# Substitutions in a minibinder against an anti-sigma factor antagonist

Our target is an anti-sigma factor antagonist from Cyanophyceae.

Target sequence: MFKVFQPNQFVTEVNAFEIREWVQDSISKGANHLLIDFQDVTFINSSGLGALAIALKMVRDAGCRLAICSLSAQARMTLEIAGMDRAFEIYACSDEFKRNTLEVQAQGV

Starting minibinder: MSRIERAAERFVDSFGGFDSEEDREFVKRFMIRVMRRAVRFLRDDDDDDDDDDKLRFLALLFTDLLIPLLNA

Predicted complex (target, then binder):
Amino acid sequence: MFKVFQPNQFVTEVNAFEIREWVQDSISKGANHLLIDFQDVTFINSSGLGALAIALKMVRDAGCRLAICSLSAQARMTLEIAGMDRAFEIYACSDEFKRNTLEVQAQGV
Amino acid sequence: MSRIERAAERFVDSFGGFDSEEDREFVKRFMIRVMRRAVRFLRDDDDDDDDDDKLRFLALLFTDLLIPLLNA
């Protein structure tokens, strides 16, 4: 089951708790493929990175998958400086994530 | 304790809301790594010249850490 979260405008201390709650709620509902879609995000700071880091830990502890997509150049550079570009699966858009997930499932059977 | 380590401790105190000490320590170590990588980014690029754009980028990225760094 796929769950997608689309933050609005920014990923900072203002919405860090909402991201963590969304992850917990999605896991409790049986989701195993989670995606954060950055298409409307224009700004991320170090508090936002902290929220993503703890979201990733929660998802890995639950045995789920977390990816991100639609990064702006600034957000991509922020993740690269943080060293998170290797920690996350990164896709251009949500459709690419969904196609990749379906292709892996079809090939792995 | 280094200035980066003190700033990371202040960050996790302000960030708050951790479910466990393990999660708090995870985020603290993550922020130490981020700050060390940002220092290398500033230092290693030499040149193409202008460090103002890099400094502006890093100031925006670390807006929520400026007070802890100034107090360290």

Every structure and every verdict on binding here comes from computation, and none from an experiment.

## Asp64→Tyr

We begin with Asp64→Tyr, which is expected to be a weaker binder than the starting design. Asp64, in the binder's third helix, hydrogen-bonds to the target's Ser46 and Ser47, although it lies near the like-charged target Glu13. With tyrosine, the binder cannot be placed reliably, perhaps because the ring is too bulky beside those serines. We keep the starting design.

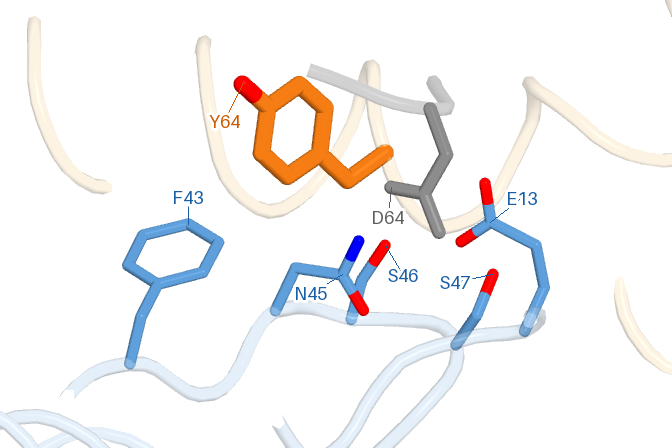
Asp64→Tyr, with the old side chain in gray, the new one in orange, and target residues including Glu13, Ser46 and Ser47 in blue. The close-ups each come from a single predicted structure, whose polar contacts are dashed; the text follows the consensus of the predictions, so the two can differ.

## Phe30→Tyr + Arg37→Trp + Leu61→Trp

This design comes out far behind in the prediction. In the binder's second helix, Phe30 rests against target Leu49, Ala53 and Met84, and Arg37 hydrogen-bonds to the backbone of target Ile81. In the third, Leu61 lies against target Asn45. The bulkier replacements may crowd these sites, but we have no dependable structure to check, and we keep none of them.

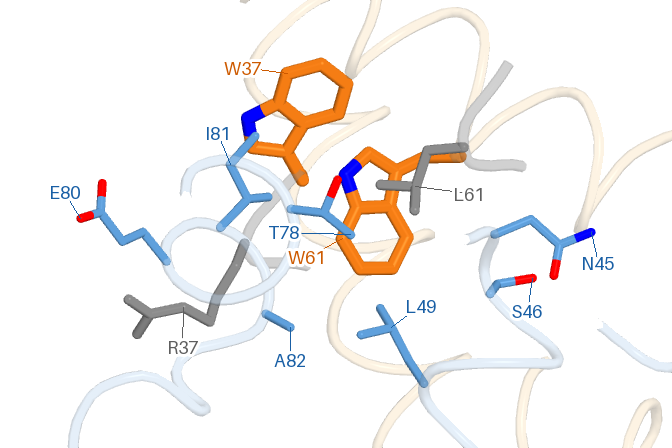
Leu61→Trp and Arg37→Trp overlaid on the earlier pose, with target Asn45, Ser46, Ile81 and Ala82.

## Asp19→Leu + Ala38→Val + Leu61→Ser + Asp64→Pro

Together, these substitutions are expected to give a stronger binder. In the binder's loop, Asp19 had no lasting contact, whereas Leu19 finds a hydrophobic partner in target Ile54. Val38, in the second helix, only grazes target Ile81. Ser61 keeps the backbone hydrogen bond that leucine made with target Ser46 and adds a hydrogen bond to target Gln74.

Pro64 trades aspartate's hydrogen bonds for packing against target Asn45 and Ser47, and removes the negative charge near Glu13. So those bonds appear dispensable in this setting. We cannot say which substitution matters most, and all four go forward in the best design so far.

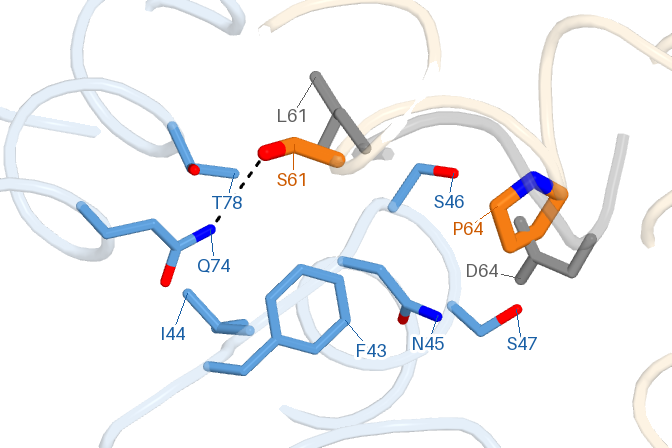
Leu61→Ser and Asp64→Pro with target Asn45, Ser46, Ser47 and Gln74.

## Phe57→Tyr + Leu60→Ile + Phe62→Gln

The prediction puts this trio far behind the best design so far. All three sit in the binder's third helix, where Phe57 covers target Gln74, Met77, Thr78 and Ile81, Leu60 meets target Phe43, and Phe62 contacts target Ser46, Leu49, Thr78 and Ile81. The variant has no trustworthy placement. Adding polar groups to this largely nonpolar packing is a plausible cause, and we drop the set.

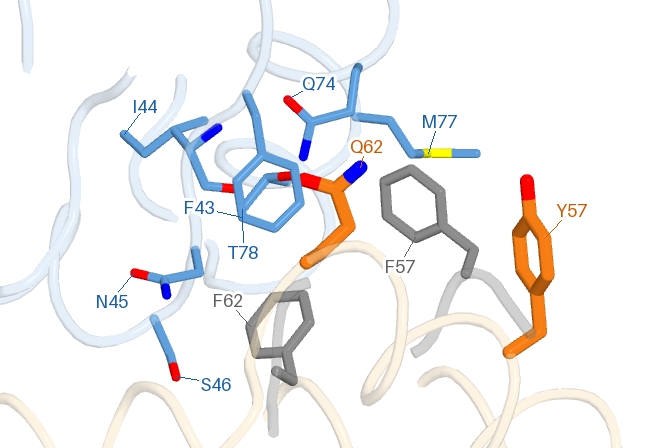
Phe62→Gln and Phe57→Tyr overlaid on the earlier pose, with target Ser46, Gln74, Met77 and Thr78.

## Asp23→Glu + Phe30→Glu + Leu60→Met

Here we expect a much weaker binder, so nothing is kept. The binder's Asp23, in the second helix, forms a salt bridge with target Lys57, which glutamate could in principle preserve, and methionine leaves position 60 hydrophobic. That makes Glu30 the chief suspect, since it brings a charge to the target's nonpolar Leu49, Ala53 and Met84. The modelled complex is too uncertain to confirm this.

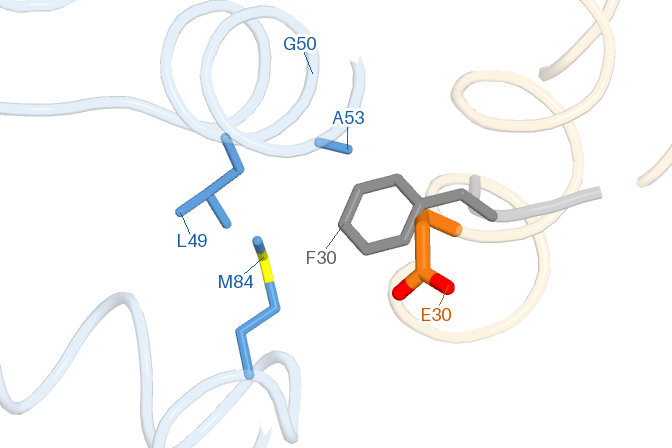
Phe30→Glu overlaid on the earlier pose, with target Leu49, Ala53 and Met84.

## Asp23→Tyr + Arg37→Ala + Phe41→Tyr

This combination falls far behind in the prediction and is set aside. Tyrosine at binder position 23 cannot form the salt bridge to target Lys57. Alanine lacks arginine's reach to the backbone of target Ile81, and Tyr41 adds a hydroxyl to a second-helix ring that leans on the same isoleucine. Any of these could hurt, and no clear binding arrangement emerges.

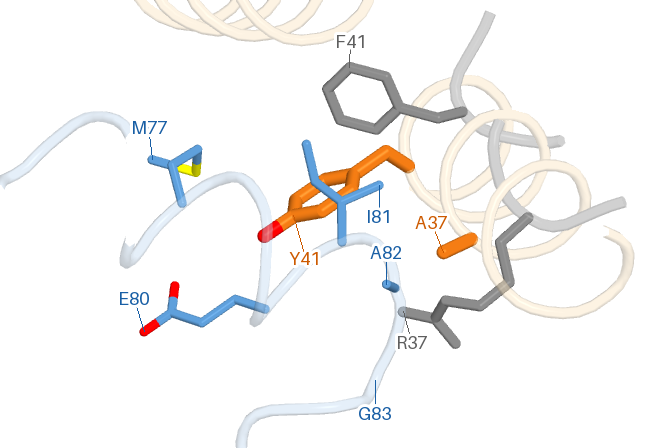
Arg37→Ala and Phe41→Tyr with target Ile81, Ala82 and Gly83.

## Val27→Leu

On its own, Val27→Leu comes out ahead in the prediction. Valine, in the binder's second helix, touched target Ile54. Leucine keeps that contact and extends to target Gly50, while the binder's Phe26 also gains contact with Ile54. Glycine leaves a hollow on a helix surface, and the longer side chain probably fills it better. We carry Leu27 forward.

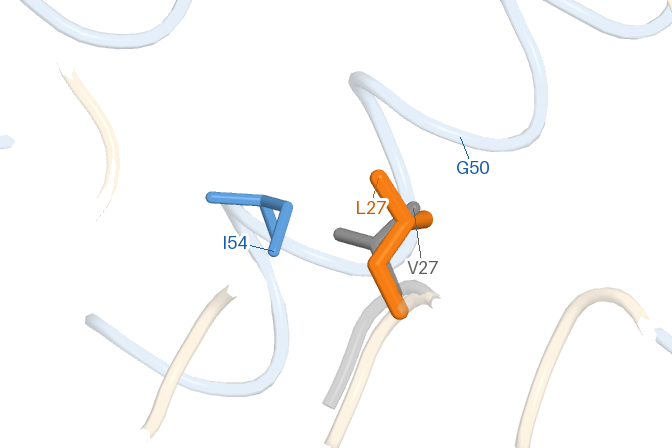
Val27→Leu with target Gly50 and Ile54.

## Phe62→Gln

Taken alone, Phe62→Gln is expected to make a much weaker binder. Phenylalanine sits among target Ser46, Leu49, Thr78 and Ile81, and with glutamine the binder's position becomes uncertain. A flexible, polar amide is presumably a poor substitute for that hydrophobic ring. This could account for the earlier trio containing Gln62, though it does not clear the other two substitutions. Phe62 stays.

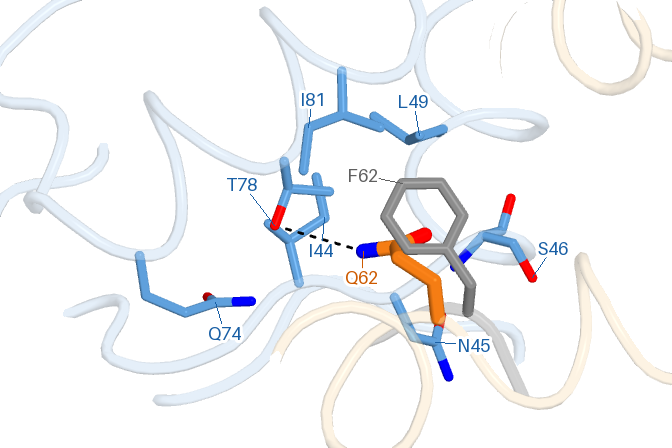
Phe62→Gln with target Ser46, Leu49, Thr78 and Ile81.

## Asp23→Gly + Leu27→Gln + Phe57→Trp

In the prediction, this design lands far behind, and we discard it. Gly23 gives up the salt bridge to target Lys57 and may loosen the binder's helix. Gln27 offers a polar group where leucine met target Gly50 and Ile54, and Trp57 needs more room near target Met77 and Ile81. Without a reliable complex, these explanations remain possibilities.

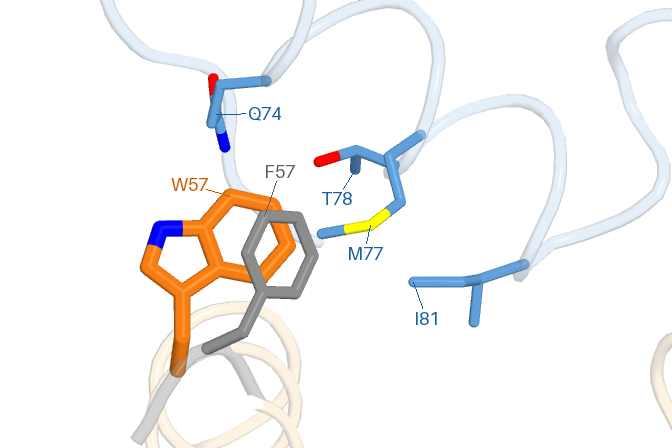
Phe57→Trp with target Gln74, Met77, Thr78 and Ile81.

## Phe15→Trp + Asp23→Asn + Phe62→Glu + Pro64→Tyr

A much weaker binder is expected from these four, and none is retained. Phe15, in the binder's first helix, lies close over target Ser47, Gly50 and Ala51, where tryptophan may not fit. The design also neutralizes the partner of target Lys57, puts a charge in place of the Phe62 ring, and revisits tyrosine at position 64. It yields no credible placement, and we cannot apportion the blame.

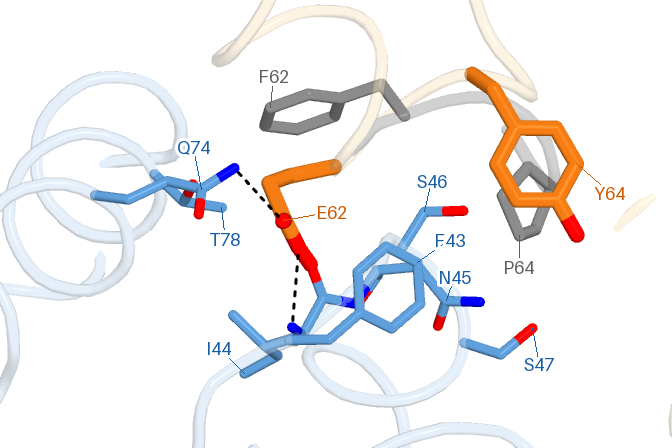
Phe62→Glu and Pro64→Tyr with target Asn45, Ser46, Ser47 and Thr78.

## Leu19→Phe + Leu27→Phe + Phe62→Trp

These substitutions come out far behind in the prediction. Both binder leucines contact target Ile54, and Phe62 fits against target Leu49, Thr78 and Ile81. The replacements are all hydrophobic but larger, so size may be the trouble, although their contacts cannot be modelled with confidence. The best design so far is unchanged.

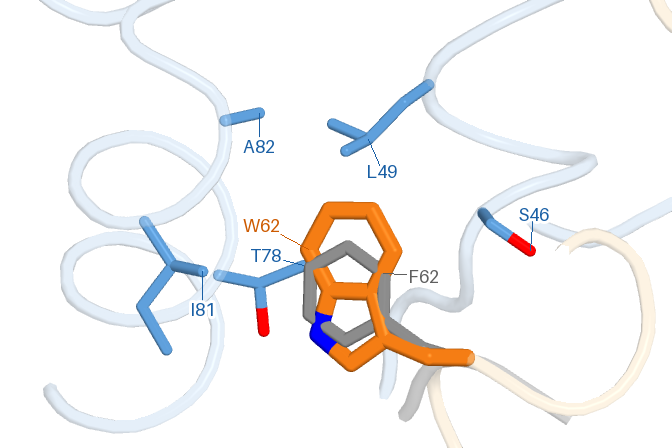
Phe62→Trp with target Leu49, Thr78, Ile81 and Ala82.

## Leu19→Gly

Leu19→Gly comes out about level in the prediction. The binder's loop loses its contact with target Ile54, glycine merely brushes target Arg20, and neighboring binder Phe18 parts from target Phe17. Those contacts apparently contribute little here, which cautions us against crediting Leu19 for the earlier gain. With no advantage to switching, we keep leucine.

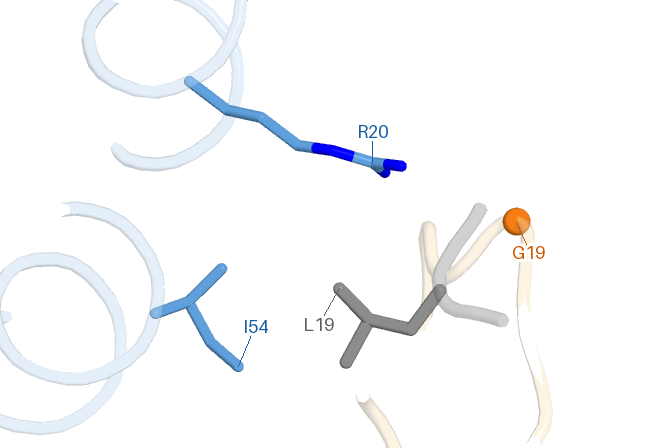
Leu19→Gly with target Arg20 and Ile54.

## Phe30→Val + Thr63→Gly + Pro68→Ala

This design is expected to be a stronger binder. Phe30 rested on target Ala53 and Met84, whereas valine scarcely reaches Ala53. In the binder's third helix, position 63 only skims target Ser46 before and after, and position 68 makes no lasting contact. Binder Phe62 gains target Ala82 but loses Ser46, while binder Phe26 and Pro64 lose target Ile54 and Ser47, respectively.

The contacts do not explain the gain. Replacing a proline may steady the third helix, but nothing isolates that effect. All three substitutions join the best design so far.

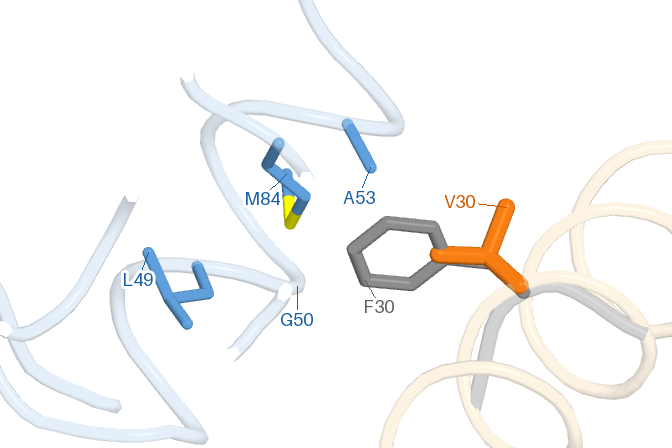
Phe30→Val with target Leu49, Ala53 and Met84.

## Phe18→Gly

Predicted binding is essentially unchanged by Phe18→Gly. The ring, on the binder's loop, lay against target Ala16, Phe17 and Arg20. Without it, the backbones of binder Gly17 and Gly18 hydrogen-bond to Arg20, and binder Leu19 settles against it too, while binder Phe15 loses target Ser47. The new contacts may offset the lost ones. We stay with Phe18.

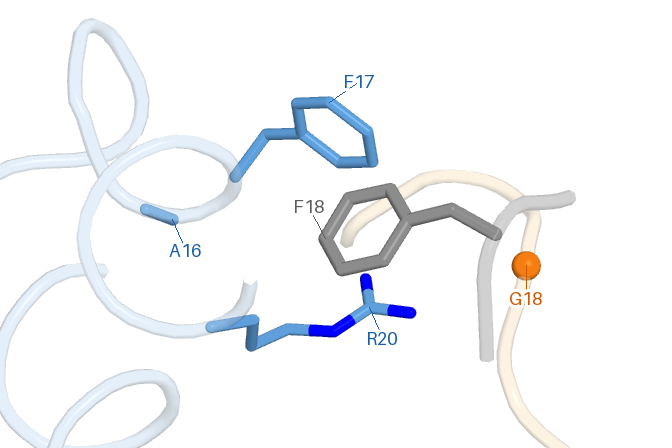
Phe18→Gly with target Ala16, Phe17 and Arg20.

## Phe15→Tyr + Phe18→Gly + Leu60→Ile + Ser61→Thr

This set comes out behind in the prediction and is not adopted. Binder Tyr15 keeps target Gly50 and hydrogen-bonds to the backbone of Ala51, but loses Ala16 and Ser47. Gly18 hardly meets target Arg20, and Ile60 still contacts target Phe43. Thr61 retains the backbone bond to target Ser46 but exchanges the Gln74 hydrogen bond for packing against Thr78.

Elsewhere, binder Phe11 and Pro64 lose target Ser46 and Asn45, respectively, although Leu19 and Val30 gain contacts. Since Gly18 alone was neutral, the cost probably lies in the other substitutions or in the combination.

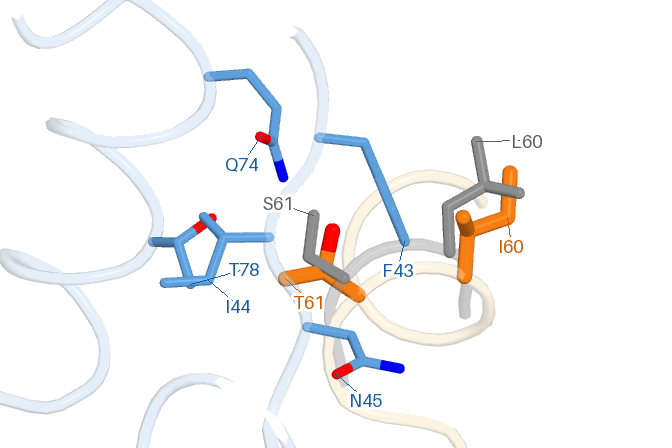
Ser61→Thr and Leu60→Ile with target Phe43, Gln74 and Thr78.

## Arg33→Asp

Reversing this charge leaves the prediction about where it was. Arg33, in the binder's second helix, has no persistent target contact, and aspartate only just reaches target Ala82. Binder Arg37 loses its hydrogen bonds to the backbone of target Glu80 and Ile81, suggesting that they are not essential. We retain Arg33.

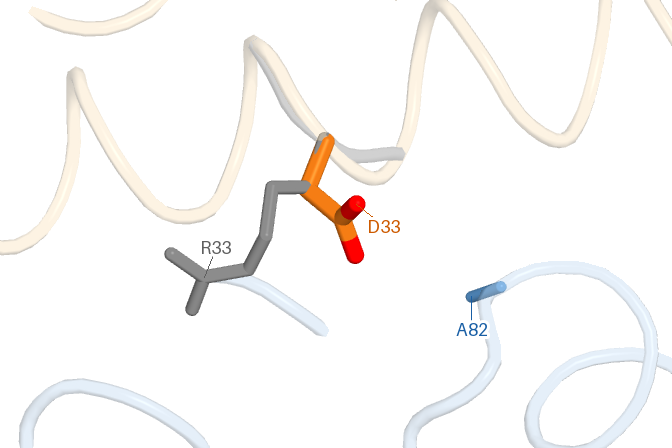
Arg33→Asp with target Ala82.

## The final design

The best design overall carries Asp19→Leu + Val27→Leu + Phe30→Val + Ala38→Val + Leu61→Ser + Thr63→Gly + Asp64→Pro + Pro68→Ala. It is expected to be a much stronger binder than the starting design, and its interface is modelled with confidence.

Final sequence: MSRIERAAERFVDSFGGFLSEEDREFLKRVMIRVMRRVVRFLRDDDDDDDDDDKLRFLALSFGPLLIALLNA

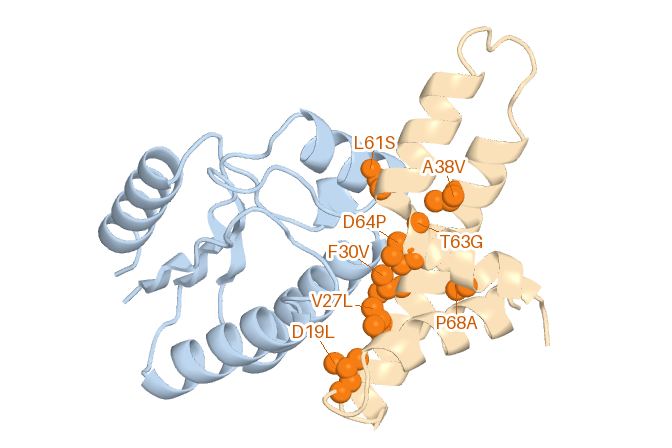
The whole final complex, with the target in pale blue, the binder in pale orange, and side chains that differ from the start as orange spheres.

## What this target wants from a binder

The predictions favor hydrophobic side chains of the right size against two target helices. Our clearest evidence is for leucine at binder position 27, over target Gly50 and Ile54, and phenylalanine at 62, among target Leu49, Thr78, Ile81 and Ala82. Binder phenylalanines 11, 15, 26, 41 and 57 extend that surface, and Leu60 covers target Phe43, though none is tested alone.

Near target Asn45 and Ser46, the favored design uses compact residues: Ser61, which hydrogen-bonds to target Gln74, and Pro64. It also keeps binder Glu22 and Asp23 as acidic partners for target Lys57, although position 23 only ever changes alongside others. Binder positions 18, 19 and 33 each tolerate a substitution, and position 30 can shrink to valine in the combination tried.

The predictions disfavor glutamine at 62 and tyrosine at 64. Less certainly, because the evidence comes from combinations, they argue against adding polar groups to the hydrophobic contacts or putting larger rings where a side chain already fits.